Client: What is the target, and where does the binder sit on it?

Consultant: It is HyaE, a hydrogenase-1 operon protein from Plesiomonas. The site combines an acidic helical stretch bearing hydrophobic side chains with a short loop and the helix that follows it.

Client: Here is the target sequence: MRYSEAALTRFATLWQRMMQRGMHPVTADSLNAWVAGQEYVAVLLSTDPVTVPEVSDNVVIIPEVLAEFAHLNWQIATADLENSELLSDQYQILKRPAVLVFARGHYLGAVCGVHGWGEIIHQFHALLQPAAQDIIQIGNISHV

And here is my starting minibinder, 82 residues long: PPPRLTPEERRAITELLRRFGQPESEIELIMQYADSGDPDAVSFLRAFFRVYKRKPPTTPISLTFQVWFRDLVRRQRAALAQ

In silico complex, binder last:
């Protein structure tokens, strides 16, 4: 068992708060199908909230960051500790907490770690700027 | 939302900062910087208000908000030193 009893207890409390905020639970197996049905998705990846207390900051901060992008139709998803590990491996995330960002089922990138407010806003702007152009090029490659 | 704090927002956020124990001199600097129209300062103060408006003043402020309060004070002090 990788996580202490204290870490599992604190994460269970944090998980309940994420559910109360309307965040959608995802697994490594369910994520792709679910994001394909959404316009914009932010996926919170967690880790041990005792040794990495900034996990709790992301749960508070990210909904407020998305309020600055309210012209887009956002859903917030979250993965438990096991699925956060699996998704980190899958998306090559080296540091958690992290946020995976999707547009119309296409992965745009991640915001890793905890940052100052302006830096988080800047990183979201950067992730969102080129999405439509990249999607078109990816689709055309499938014919080559 | 408007690009600057409305008078109602300014009053409510000022009262919240006081309740959480922010020094009056620093509140004044923070609000002067927001009044200059910096969009990150305005959005940050609105986020702070949404998160903390219903919390008791003994609630620990998250590290992200603490860093930004100090940065806003620093930026305004720099602007006044010109």
């Amino acid at each position: 068992m990788r996580y202490s009893e204290a870490a599992l207890t604190r994460f269970a409390t944090l998980w309940q708060r994420m559910m109360q905020r309307g965040m959608h639970p995802v697994t490594a197996d369910s994520l792709n199908a679910w994001v394909a049905g959404q316009e914009y998705v932010a996926v919170l990846l967690s880790t041990d909230p005792v040794t990495v207390p900034e996990v709790s900051d992301n749960v508070v901060i990210i909904p407020e960051v998305l309020a600055e992008f309210a012209h887009l139709n956002w859903q917030i998803a979250t993965a438990d500790l096991e699925n956060s590990e699996l998704l980190s491996d899958q998306y090559q995330i080296l540091k958690r907490p992290a946020v995976l960002v999707f547009a119309r089922g296409h992965y745009l990138g991640a915001v890793c770690g905890v940052h100052g407010w302006g830096e988080i806003i800047h990183q979201f702007h950067a992730l969102l700027q080129p999405a439509a152009q990249d999607i078109i090029q990816i689709g055309n490659i499938s014919h080559v | 939302p408007p690009p600057r704090l409305t008078p109602e927002e300014r009053r409510a956020i000022t009262e919240l900062l006081r309740r959480f124990g922010q020094p009056e001199s620093e509140i004044e600097l923070i609000m002067q910087y927001a009044d200059s129209g910096d969009p990150d300062a305005v959005s940050f103060l609105r986020a702070f208000f949404r998160v903390y408006k219903r919390k008791p003043p003994t609630t620990p402020i998250s590290l992200t908000f603490q860093v930004w309060f100090r940065d806003l004070v620093r930026r305004q002090r720099a602007a006044l030193a010109q």

Consultant: It meets the target through helices 3 and 4. All structures and effects on binding here are a prediction model's presumably reasonable guesses, not measurements.

Client: How would you classify the effect of F44G on affinity: enhancing, neutral or detrimental?

Consultant: Strongly enhancing, by prediction. In binder helix 3, Phe44 rests against target Trp117, which glycine hardly reaches. Elsewhere, binder Arg50, Ser62 and Leu63 gain packing against target Glu64, Asp57 and Val114 respectively, though Arg50 loses its salt bridge to target Glu68. Removing the ring may let the surfaces settle together. This mutant becomes the current lead.

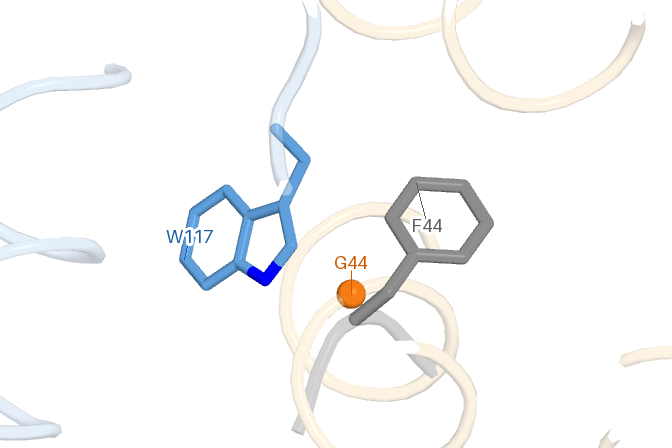
F44G beside target Trp117, with the old side chain gray, the new one orange and target residues blue. In every panel, a dashed line is a polar contact in that particular model; some don't hold up in repeat predictions, and the text doesn't count them.

Client: Would ordering F49Y give me a better binder than I have now?

Consultant: No, an equivalent one is expected. Neither ring at this helix 3 position keeps contact with the target, so the added hydroxyl seems to have little to offer.

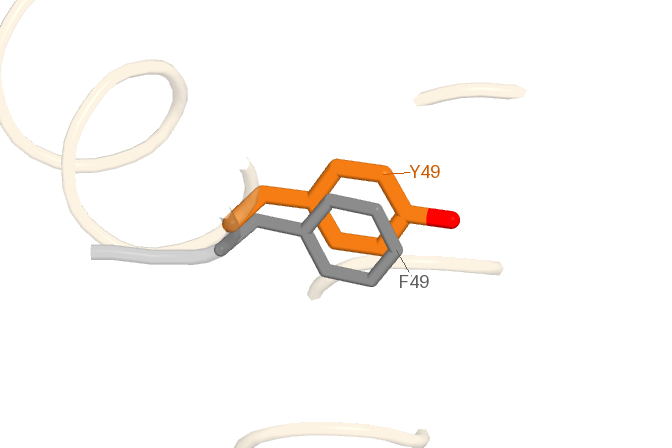
F49Y, with no target residue close enough to draw.

Client: Compared with the current lead, does A47N improve binding?

Consultant: No, predicted binding declines sharply. Binder Ala47, in helix 3, nestles against target Glu64 and Trp117. The mutant cannot be placed reliably on the target, so its contacts are unknown, but a larger, polar side chain probably fits this space poorly.

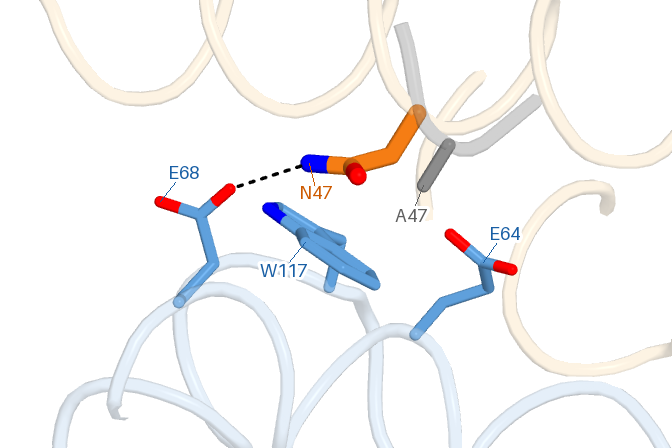
A47N with target Glu64, Glu68 and Trp117.

Client: Where does T58S land relative to the current lead?

Consultant: On par, as modelled. This binder loop residue has no lasting target contact, with or without threonine's methyl group.

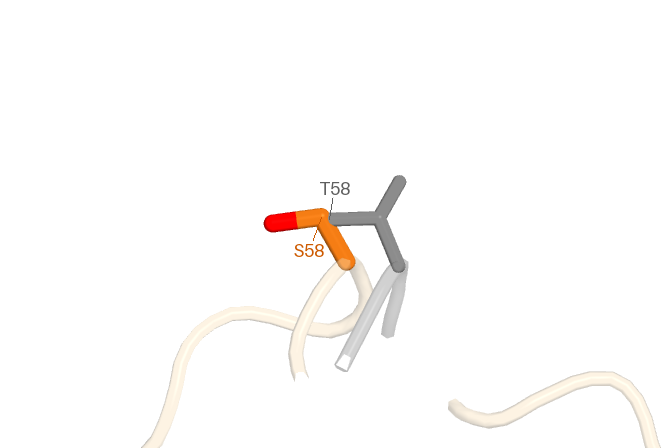
T58S, with no target residue near enough to show.

Client: Is R54D enhancing, neutral or detrimental?

Consultant: Enhancing, the predictions say. Neither residue at this binder loop position steadily touches the target. Yet binder Ser62 trades packing on target Asp57 for a hydrogen bond, and binder Thr64 gains side-chain and backbone hydrogen bonds to Asp57 while losing a backbone bond to target Trp117. Binder Arg50 also stops packing against target Glu64. The benefit looks indirect, and the contacts do not show how reversing the charge produces it. The current lead is now F44G+R54D.

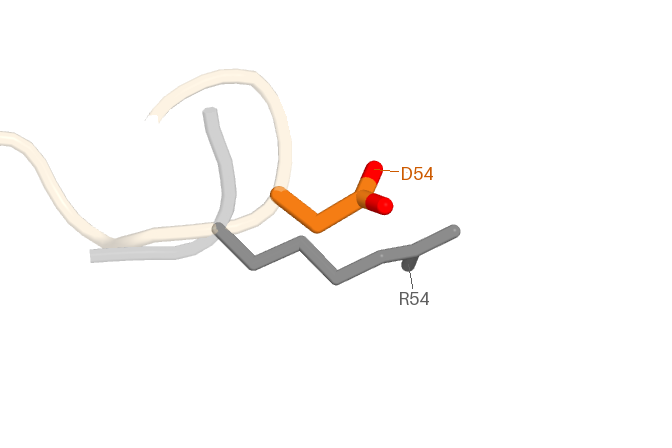
R54D, with no target residue within drawing range.

Client: Would L63H give me a better binder?

Consultant: No, a comparable one is predicted. At the start of binder helix 4, Leu63 leans on target Val114, whereas histidine meets target Glu54. Its backbone hydrogen bond to target Asp57 survives, though binder Ser62 loses its own bond there.

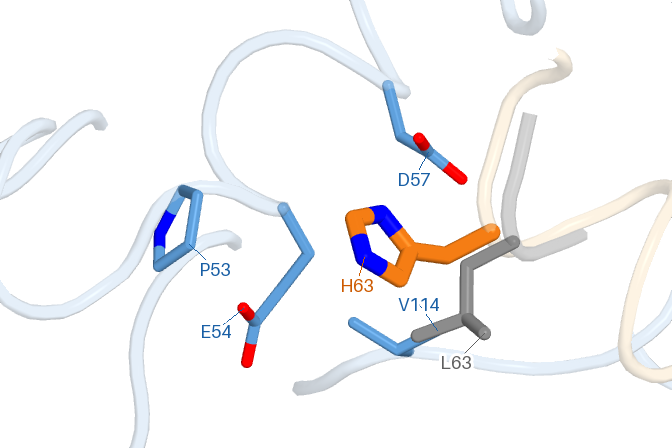
L63H with target Pro53, Glu54, Asp57 and Val114.

Client: Does the D40K version bind better than the current lead?

Consultant: No, computed binding is on a par. Binder Asp40, in helix 3, lies against target Gly118. Lysine keeps that contact and also reaches target Ile121, without evident benefit. Charge seems to matter little here.

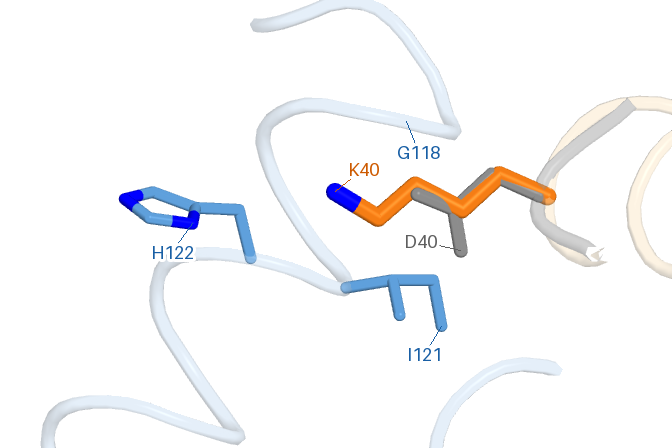
D40K with target Gly118, Ile121 and His122.

Client: Where does S43F stand against the current lead?

Consultant: Far below it in the predictions. Binder Ser43, in helix 3, touches target Glu68 and Trp117 and hydrogen-bonds to the latter. Phenylalanine retains only the Glu68 contact. Binder Asp40 also leaves target Gly118, and binder Ser62 loses its bond to target Asp57. The spot appears to need a small polar group.

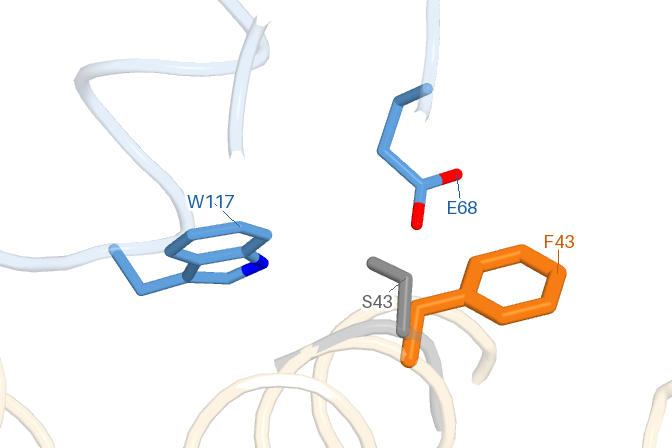
S43F with target Glu68 and Trp117.

Client: How would you classify S62Q?

Consultant: Detrimental to predicted affinity. Binder Ser62, in the loop before helix 4, hydrogen-bonds to target Asp57 and touches Ile61. Glutamine merely rests against target Asp57 and Val60, and binder Phe65 loses contact with target Trp117. Although polar, glutamine is probably too long to reproduce serine's bond.

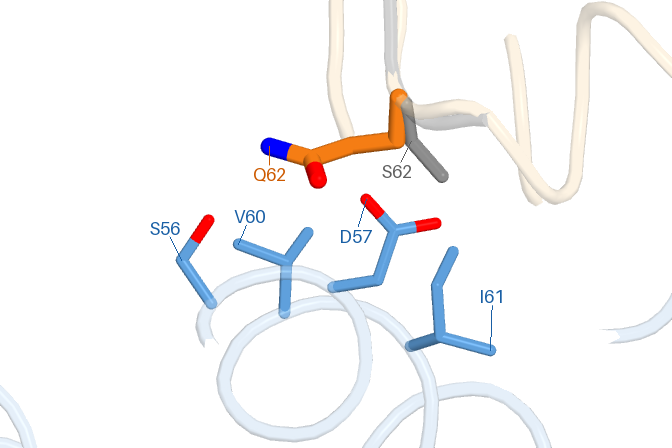
S62Q with target Ser56, Asp57, Val60 and Ile61.

Client: Would ordering W68V get me a better binder?

Consultant: No, a much worse one is expected. Binder Trp68, in helix 4, covers target Gly116, Trp117 and Gly118. Valine loses Gly118, which alone need not explain the drop. Its short, beta-branched side chain may fill the space poorly and suit the helix less well.

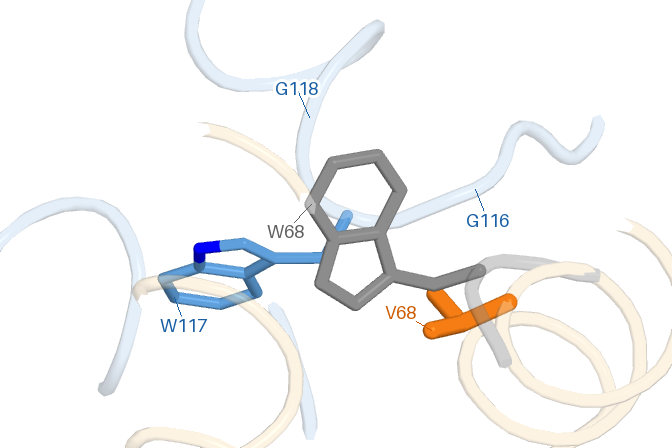
W68V with target Gly116, Trp117 and Gly118.

Client: Does W68M improve binding over the current lead?

Consultant: Yes, modelled binding improves. Methionine keeps only target Trp117 of tryptophan's partners, and binder Phe65 loses its contact with that residue, so the contacts do not explain the gain. A flexible, unbranched chain may mould to the target's ring better than rigid tryptophan or short valine. The current lead becomes F44G+R54D+W68M.

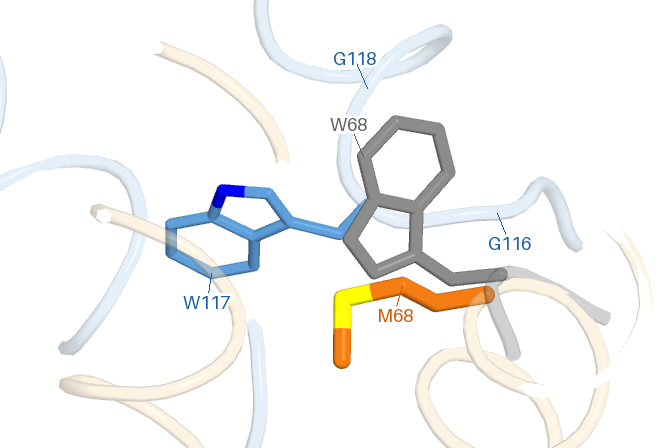
W68M with target Gly116, Trp117 and Gly118.

Client: Where does T64L land?

Consultant: Far below the current lead, as computed. Binder Thr64, in helix 4, hydrogen-bonds to target Asp57 and the His115 backbone while sitting among Ile61, Gly116, Trp117 and Ile120. Leucine keeps the packing but loses the hydrogen bonds. Neighbouring contacts shift too, and binder Leu63 loses its backbone bond to target Asp57. Hydrophobic bulk apparently cannot replace a well-placed hydroxyl.

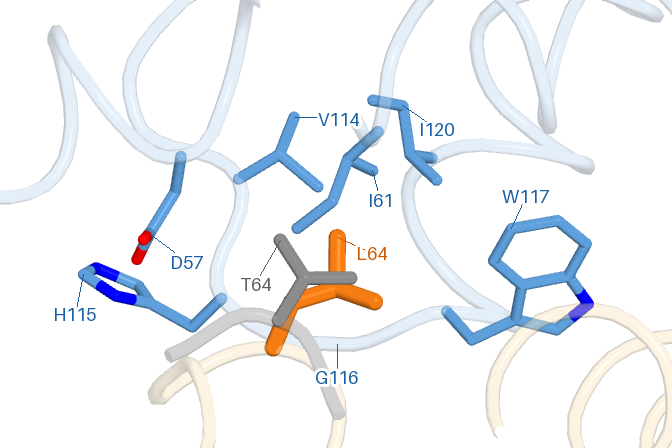
T64L with target Asp57, Ile61, Val114, His115, Gly116, Trp117 and Ile120.

Client: Is the L63V mutation enhancing, neutral or detrimental?

Consultant: Neutral, by prediction. Like leucine, valine touches target Val114 and bonds to target Asp57 through its backbone, so the shorter side chain seems sufficient.

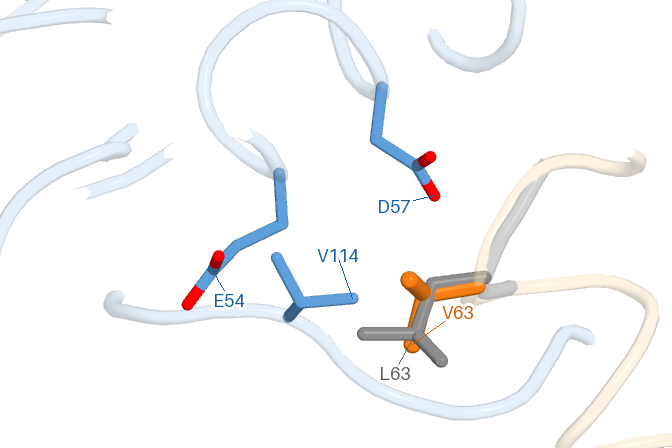
L63V with target Glu54, Asp57 and Val114.

Client: Would F65N be a better binder to order?

Consultant: No, it is predicted to be far worse. Binder Phe65, in helix 4, presses against target Ile61. Asparagine only grazes it, and binder Ser62 loses its contact with it too. A small amide is probably poor cover for this hydrophobic patch.

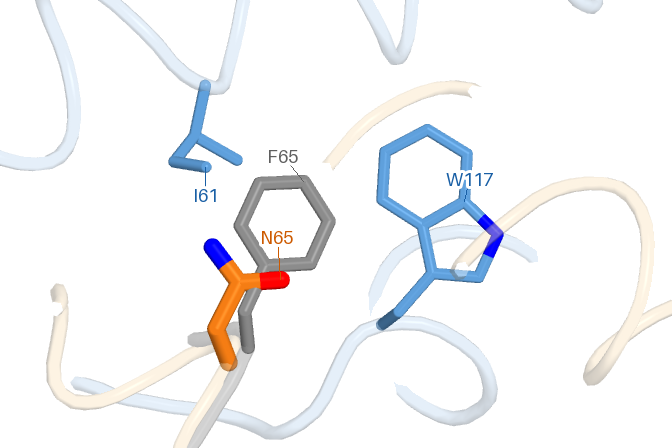
F65N with target Ile61 and Trp117.

Client: Compared with the current lead, does L63F bind better?

Consultant: No, expected binding is similar. The ring exchanges target Val114 for Pro53, Glu54 and Asp57. The backbone bond to target Asp57 holds while binder Ser62's bond goes, so gains and losses may cancel.

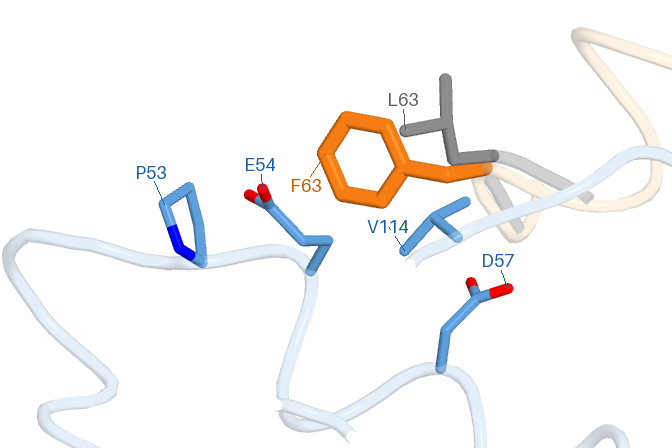
L63F with target Pro53, Glu54, Asp57 and Val114.

Client: Where does V67R fall relative to the current lead?

Consultant: Level with it in the predictions. Binder Val67, in helix 4, touches target Gly116. Arginine instead lies against target Val114 and hydrogen-bonds to its backbone, and binder Phe65 regains target Trp117. The cost of ordering a long side chain may offset these additions.

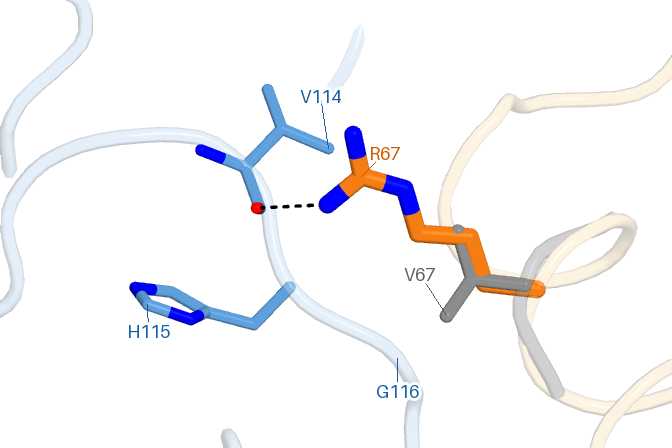
V67R with target Val114, His115 and Gly116.

Client: How would you classify S43Y?

Consultant: Strongly detrimental, as modelled. Tyrosine keeps target Glu68 but loses serine's packing and hydrogen bond with target Trp117, and binder Ser62 parts from target Ile61. As with phenylalanine, the ring is probably too large, and its hydroxyl too distant to stand in for serine's.

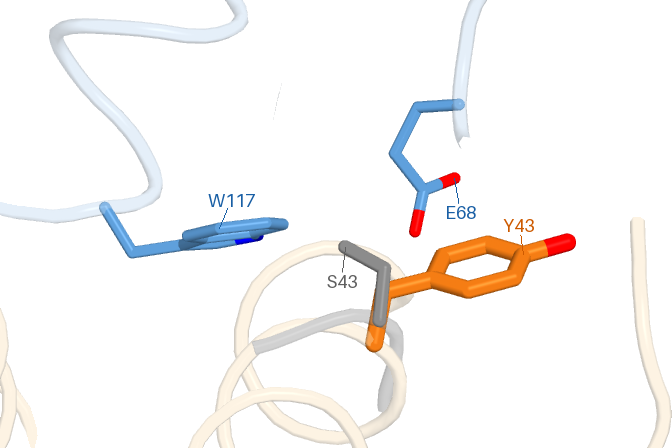
S43Y with target Glu68 and Trp117.

Client: Would ordering L63Y give me a better binder?

Consultant: No, an equivalent one is predicted. Tyrosine leaves target Val114 for Glu54 and Asp57, and binder Ser62 loses its bond to Asp57. Every variant tried at binder position 63 keeps the backbone bond to that aspartate, which may explain the tolerance.

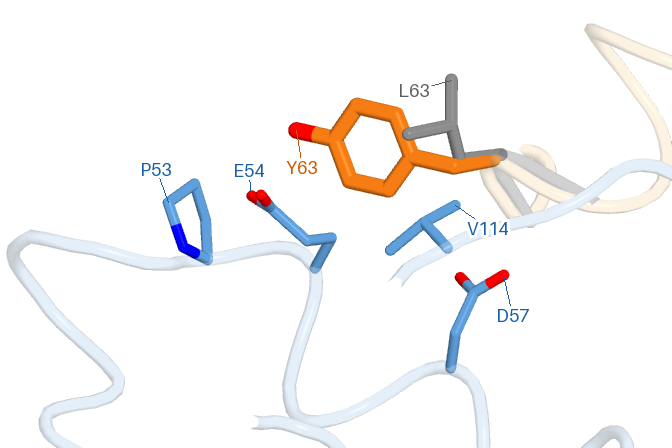
L63Y with target Pro53, Glu54, Asp57 and Val114.

Client: Does T14S improve binding over the current lead?

Consultant: No, computed binding is about the same. The position lies in binder helix 1, where neither threonine nor serine makes sustained contact with the target.

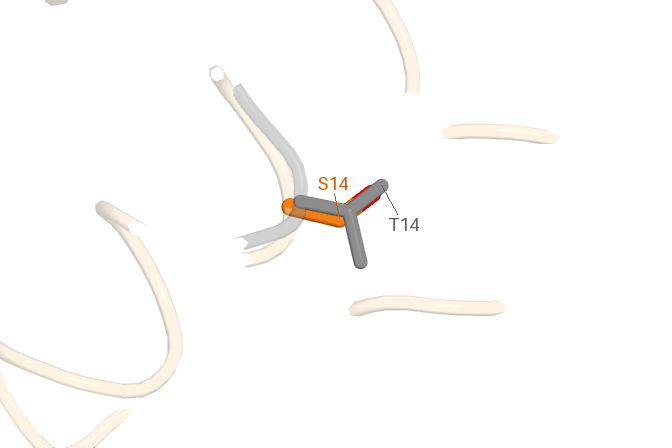
T14S, with no target residue close enough to appear.

Client: Which design is best overall?

Consultant: F44G+R54D+W68M, which is predicted to bind far better than the start and has a confidently modelled interface. Its sequence is: PPPRLTPEERRAITELLRRFGQPESEIELIMQYADSGDPDAVSGLRAFFRVYKDKPPTTPISLTFQVMFRDLVRRQRAALAQ

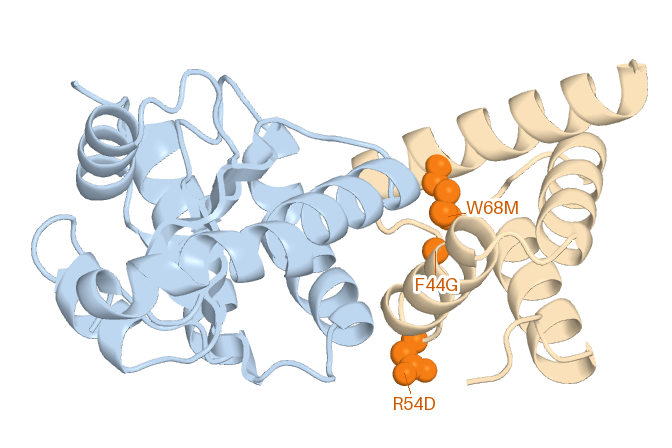
The whole final complex, with the target pale blue, the binder pale orange and side chains that differ from the start as orange spheres.

Client: So what does this target want from a binder?

Consultant: The predictions favor a close fit around target Trp117, hydrophobic cover for Ile61 and hydrogen bonds to Asp57. On binder helix 3, that means small residues: serine at 43 for its hydrogen bond, glycine rather than phenylalanine at 44, and alanine at 47. Binder Arg50 pairs with target Glu64 and binder Val51 covers target Val60, though no mutant tests either.

In and just before binder helix 4, they favor short hydroxyl side chains at 62 and 64, a large hydrophobic one at 65 and flexible methionine at 68. Aspartate is preferred to arginine at loop position 54, apparently indirectly, while positions 14, 40, 49, 58, 63 and 67 tolerate the changes tried. The predictions argue against aromatic rings at 43, asparagine at 47 or 65, glutamine at 62, leucine at 64 and valine at 68.